Target, a YozE SAM-like domain-containing protein from Sphingomonadales: MPDTNDPESYLRKREPFGRWLIAQRDRGDWVDDLANAARGDRTFPKDGDPEAVRAHLRAQQADGDVFQAVDDAETDWLSY

Starting nanobody: EVQLVESGGGLVQPGGSLRLSCAASGFTFSNNLMSWVRQAPGKGLEWIGRISLKGGTYYNPSLQSLVTISRDNSKNTLYLQMNSLRAEDTATYYCARHDFIKANIFDYWGQGTTVTVSS

The site spanned the target's helical residues from Trp30 to Ala38, His56 to Gln60 and Asp65 to Ala69, with loops contributing Asp41, Phe44 and Gln61 to Asp63. The binder's CDR3 placed Phe100 and Ile101 against a largely nonpolar patch around target Leu34. CDR1 met target Trp30, Asp33 and Asp63, while CDR2 gathered around target Asp65. Numbering is sequential along each chain and follows no antibody scheme. All structures and outcomes here are computed predictions, untested by experiment.

## Round 1: I101Y

I101Y was computed to be strongly favorable and became the running best. Like isoleucine, the tyrosine lay against target Leu34, Ala37, Ala38, Leu57 and Gln60. It gave up Phe44 but reached His56, hydrogen-bonded to Asp41 and formed a backbone hydrogen bond with Ala62. A ring tipped with a hydroxyl probably suited this nonpolar pocket with an acid at its rim.

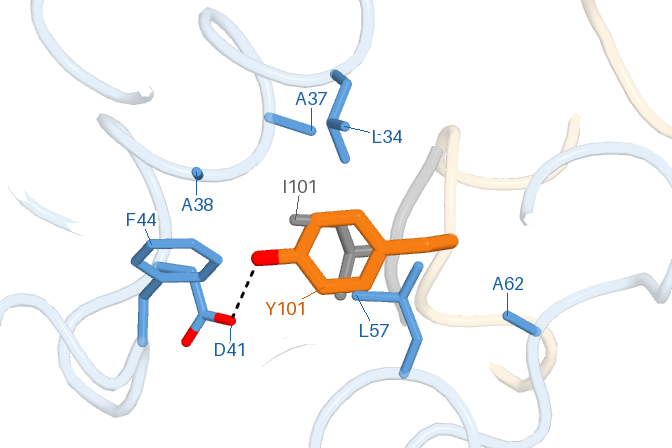
I101Y, with the old side chain gray, the new one orange, and target residues including Leu34, Asp41 and Leu57 blue. The close-ups each come from a single predicted structure, whose polar contacts are dashed; the discussion ignores those that don't recur across predictions.

## Round 2: K102I and A103I

With K102I and A103I, predicted affinity was far lower than for the running best. Binder Lys102 had rested on target Gln60, and Ala103 had bonded to the Gln60 backbone and touched Gln61. The variant could not be placed reliably, so contacts did not reveal which mutation mattered.

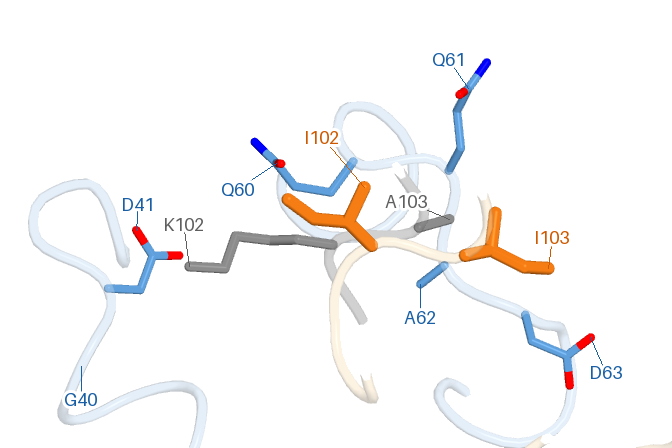
K102I and A103I near target Asp41, Gln60 and Gln61.

## Round 3: L53N and F100L

The pair L53N and F100L was computed to be strongly unfavorable. Binder Leu53 had contacted target Trp30, Asp65 and Val66, while Phe100 had covered Asp33, Leu34, Val66 and Ala69. No dependable complex emerged. Both mutations reduced nonpolar surface, a plausible cause, but their effects could not be separated.

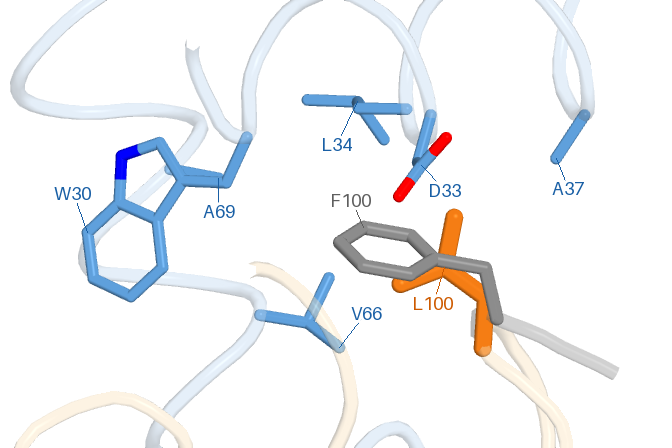
F100L among target Trp30, Leu34, Val66 and Ala69.

## Round 4: F100V

F100V alone gave much lower predicted affinity, and the binding arrangement became uncertain. Valine is hydrophobic but short, and probably could not span the gap from target Leu34 to Val66 and Ala69 as the phenyl ring had.

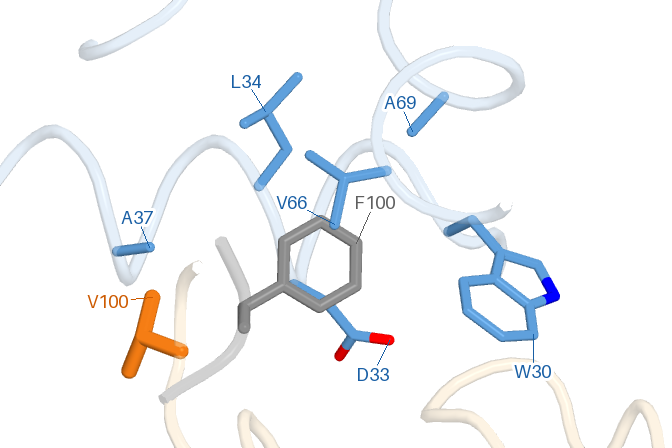
F100V with target Asp33, Leu34, Val66 and Ala69.

## Round 5: L53M and A103V

Predicted affinity was higher with L53M and A103V, and both joined I101Y in the running best. Binder Met53 lost leucine's contacts with target Trp30 and Val66 but stayed against Asp65, now hydrogen-bonding to it through the backbone. Val103 kept alanine's backbone bond to target Gln60 and its contact with Gln61, and binder Asn31 regained packing against target Asp33. A better seating of CDR2 may have helped, although neither mutation was tried alone.

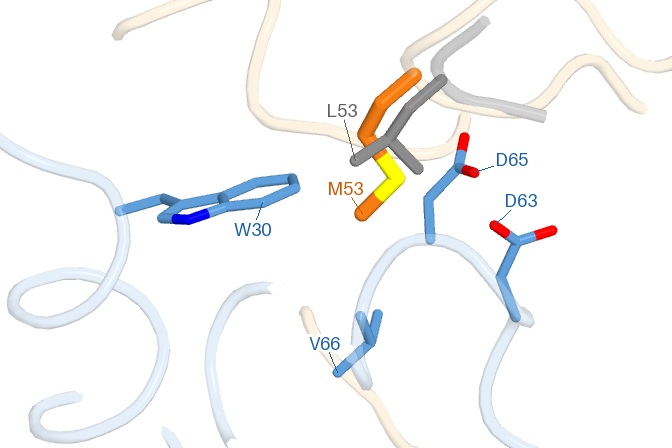
L53M beside target Trp30, Asp63, Asp65 and Val66.

## Round 6: K102I and N104D

Together, K102I and N104D were computed to be unfavorable. Ile102 still touched target Asp41 and Gln60 but lacked lysine's salt bridge to Asp41. Binder Asn104 had only grazed target Gln61, and Asp104 made no lasting contact. Removing a positive charge and adding a negative one plausibly fitted this acidic site poorly.

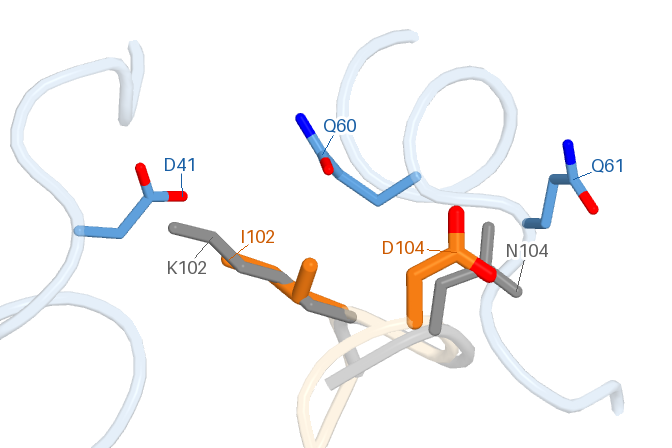
K102I and N104D with target Asp41, Gln60 and Gln61.

## Round 7: V103Q and N104Q

V103Q with N104Q left predicted affinity far lower. Binder Val103 had held the backbone of target Gln60 and leaned on Gln61, whereas Asn104 had been peripheral. That made position 103 the likelier cause, but there was no trustworthy structure of the variant to confirm it.

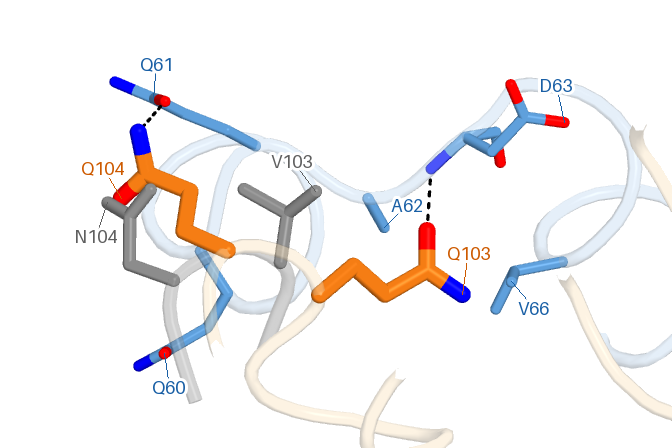
V103Q and N104Q alongside target Gln60 through Asp63.

## Round 8: D99H and K102I

Predicted affinity was essentially unchanged by D99H and K102I, so the running best stood. His99 packed against target Ala37, which aspartate had only brushed, while Ile102 kept Gln60 and lost Asp41. Elsewhere, binder Met53 gained target Val66, but Asn31 and Leu33 lost packing and Ser52 lost its hydrogen bond to target Asp65. The gains may have offset the losses, and the salt bridge appeared dispensable in this combination.

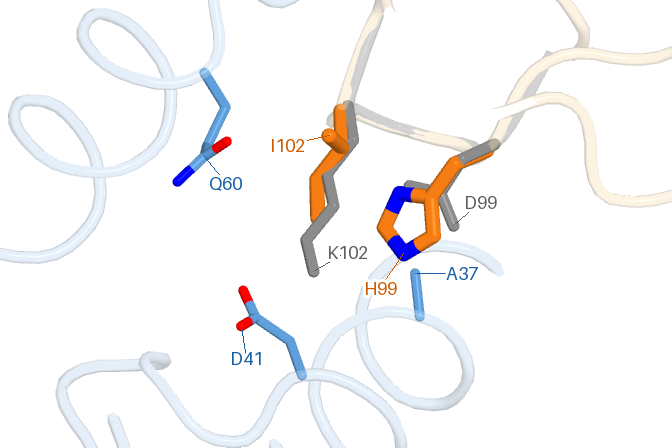
D99H and K102I near target Ala37, Asp41 and Gln60.

## Round 9: F100Y and V103Y

Combining F100Y and V103Y was computed to be highly unfavorable, and no convincing pose was found. Tyr100 would have brought a hydroxyl toward the patch around target Leu34 and Val66, and Tyr103 a bulky ring beside the backbone bond to Gln60. Either could have disrupted the fit.

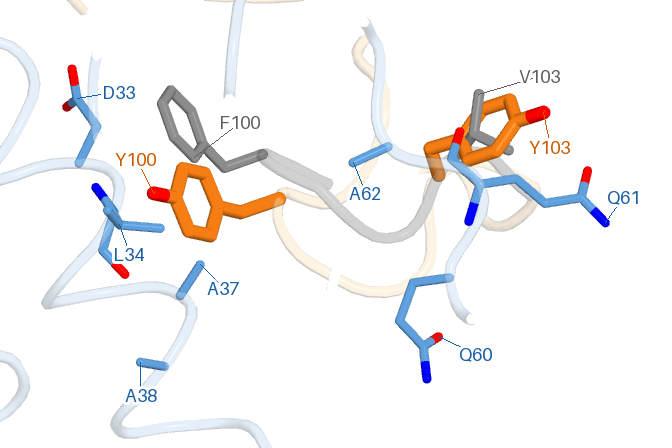
F100Y and V103Y laid onto the earlier design's pose, with target Leu34, Ala37, Gln60 and Gln61.

## Round 10: Y101W

Y101W lowered predicted affinity sharply. Tryptophan kept most of the pocket contacts, including a hydrogen bond to target Asp41, and exchanged Gln60 for Phe44. However, binder Lys102 lost its salt bridge to Asp41, and Phe100 shifted from target Ala69 to Ala37. The larger ring seemed to unsettle its neighbors, and new contacts, including a salt bridge from binder Arg50 to target Asp63, did not compensate.

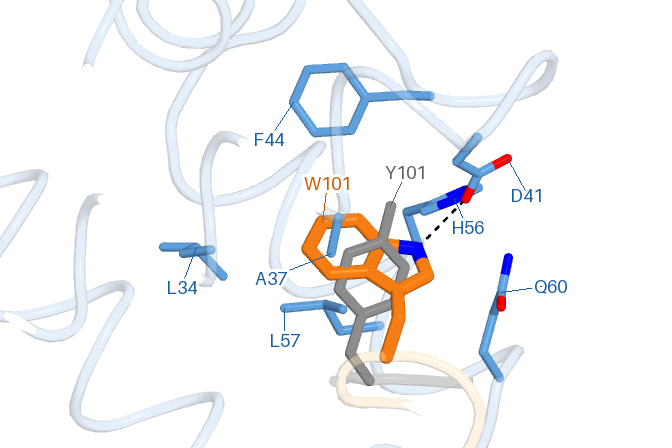
Y101W among target Leu34, Asp41, Phe44, His56 and Gln60.

## Round 11: D99G

D99G was computed to be unfavorable. Binder Asp99 had scarcely reached target Ala37, and glycine had no stable contact. The main losses lay farther off: binder Ser52 and Met53 no longer hydrogen-bonded to target Asp65, and Asn31 stopped packing against Asp33. Glycine may have loosened CDR3 and altered how the other loops sat.

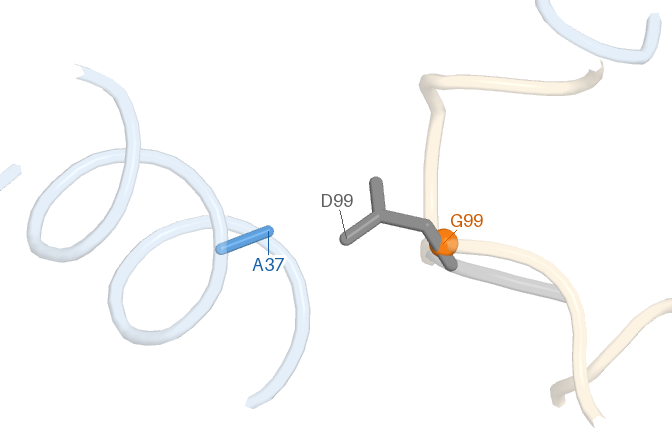
D99G beside target Ala37.

## Round 12: F100Y and K102E

Much lower predicted affinity followed F100Y and K102E. The variant's placement was unresolved, but glutamate would probably have repelled target Asp41, formerly the partner of Lys102. The added hydroxyl at position 100 could also have contributed.

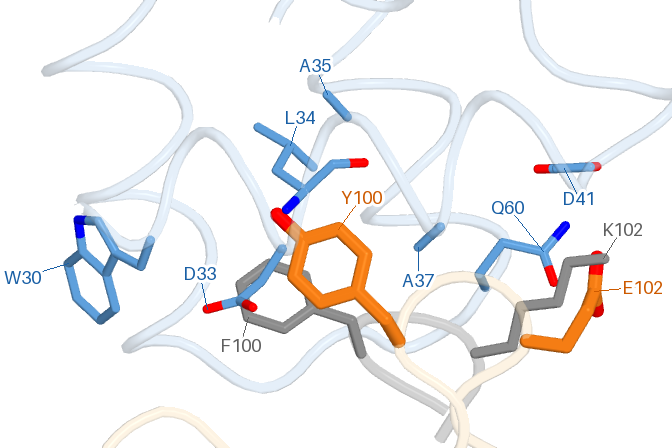
F100Y and K102E superimposed on the earlier design's pose, with target Asp33, Leu34, Asp41 and Gln60.

## Round 13: K54R

K54R was computed to be about neutral and was not carried forward. Arginine preserved the packing and backbone hydrogen bond with target Asp65 but dropped lysine's hydrogen bond to Gln68, suggesting that this bond contributed little.

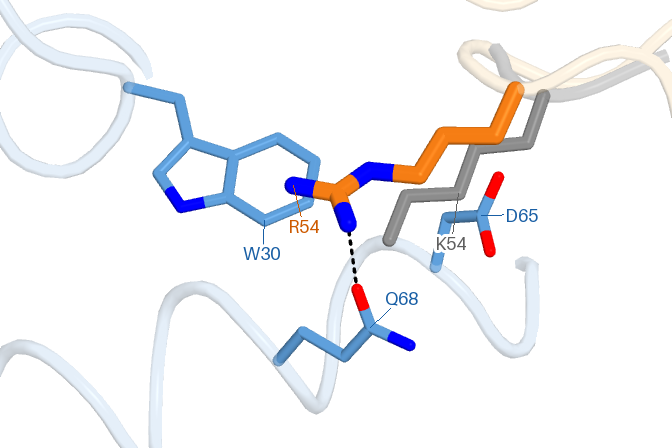
K54R with target Trp30, Asp65 and Gln68.

## Round 14: K54R and K102I

When K54R was paired with K102I, predicted affinity was far lower. Arg54 formed a salt bridge with target Asp65, but Ile102 lost Asp41 and retained only Gln60. Since K54R alone had been neutral, the drop pointed to K102I in this background. Given round 8, the cost of replacing Lys102 apparently depended on the accompanying mutation.

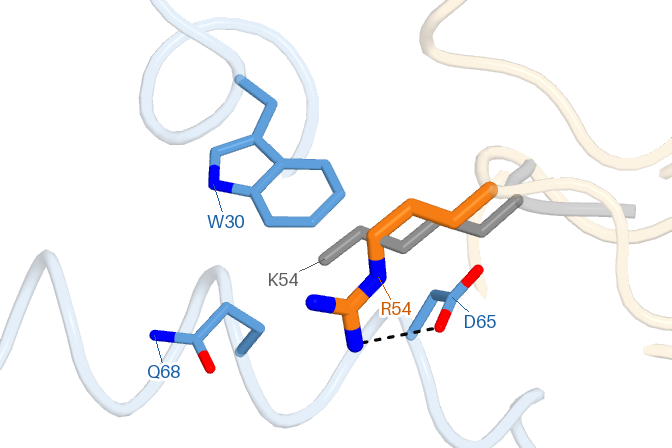
K54R near target Trp30, Asp65 and Gln68.

## Round 15: L33R

The CDR1 mutation L33R was computed to be strongly unfavorable. Binder Leu33 had rested against target Asp63, and although arginine might have paired with that acid, no reliable complex was obtained. The long, charged side chain may have lacked room.

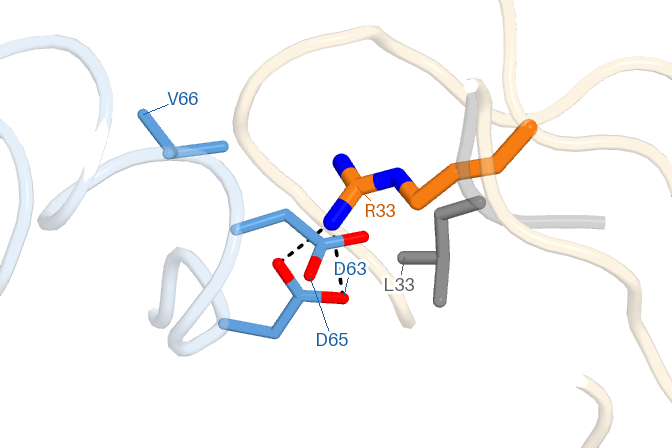
L33R beside target Asp63, Asp65 and Val66.

## Round 16: Y101R

Predicted affinity was much lower with Y101R, and the binder had no well-defined position. Arginine could in principle have complemented target Asp41, but it probably replaced the tyrosine ring poorly against nonpolar Leu34, Ala37, Ala38 and Leu57.

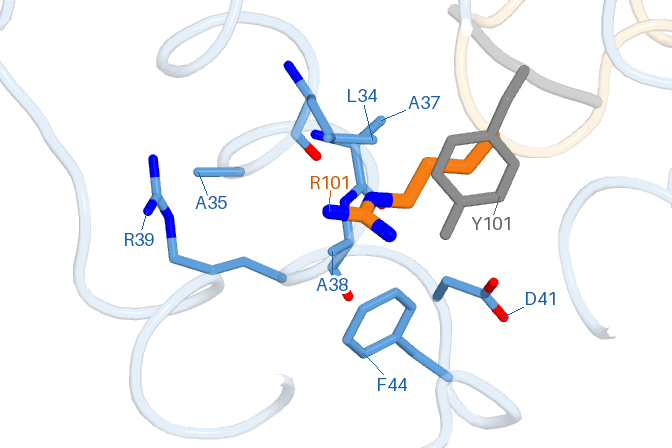
Y101R laid onto the earlier design's pose, with target Leu34, Ala38, Asp41 and Phe44.

## The final design and what the target favored

The overall best design came from round 5 and carried L53M, I101Y and A103V. Its interface was confidently modelled, and its predicted affinity was far higher than the starting nanobody's.

Final sequence: EVQLVESGGGLVQPGGSLRLSCAASGFTFSNNLMSWVRQAPGKGLEWIGRISMKGGTYYNPSLQSLVTISRDNSKNTLYLQMNSLRAEDTATYYCARHDFYKVNIFDYWGQGTTVTVSS

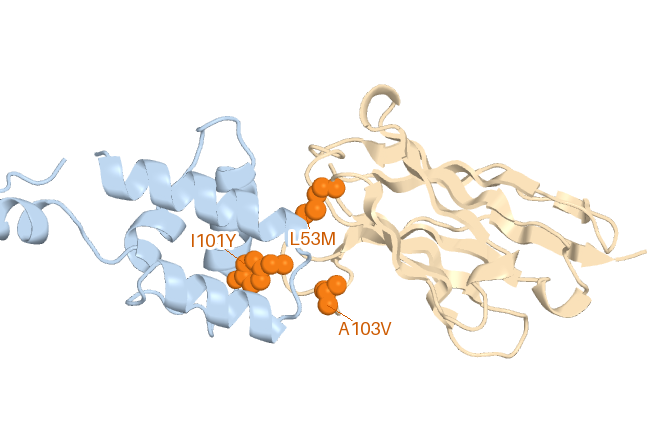
The final complex, with the target pale blue, the binder pale orange, and the side chains changed from the start as orange spheres.

The predictions favored an interface centered on CDR3, with phenylalanine at binder position 100 spanning target Leu34 and Val66, and tyrosine at 101 filling the adjoining pocket while bonding to Asp41. Lysine at 102 complemented the same acid, and a small residue, valine or alanine, at 103 supported backbone pairing with target Gln60. Around this core, binder Asn31 met target Trp30 and Asp33, leucine at 33 covered Asp63, and Ser52, Met53 and either lysine or arginine at 54 hydrogen-bonded to Asp65.

The predictions disfavored shrinking Phe100, placing tryptophan or arginine at 101, and introducing glycine at 99 or arginine at 33. Combinations that put a residue larger than valine at 103 or added negative charge to CDR3 also fared poorly, as did most that removed Lys102. Acidic as the site was, positive charge appeared to be no substitute for a side chain that fitted.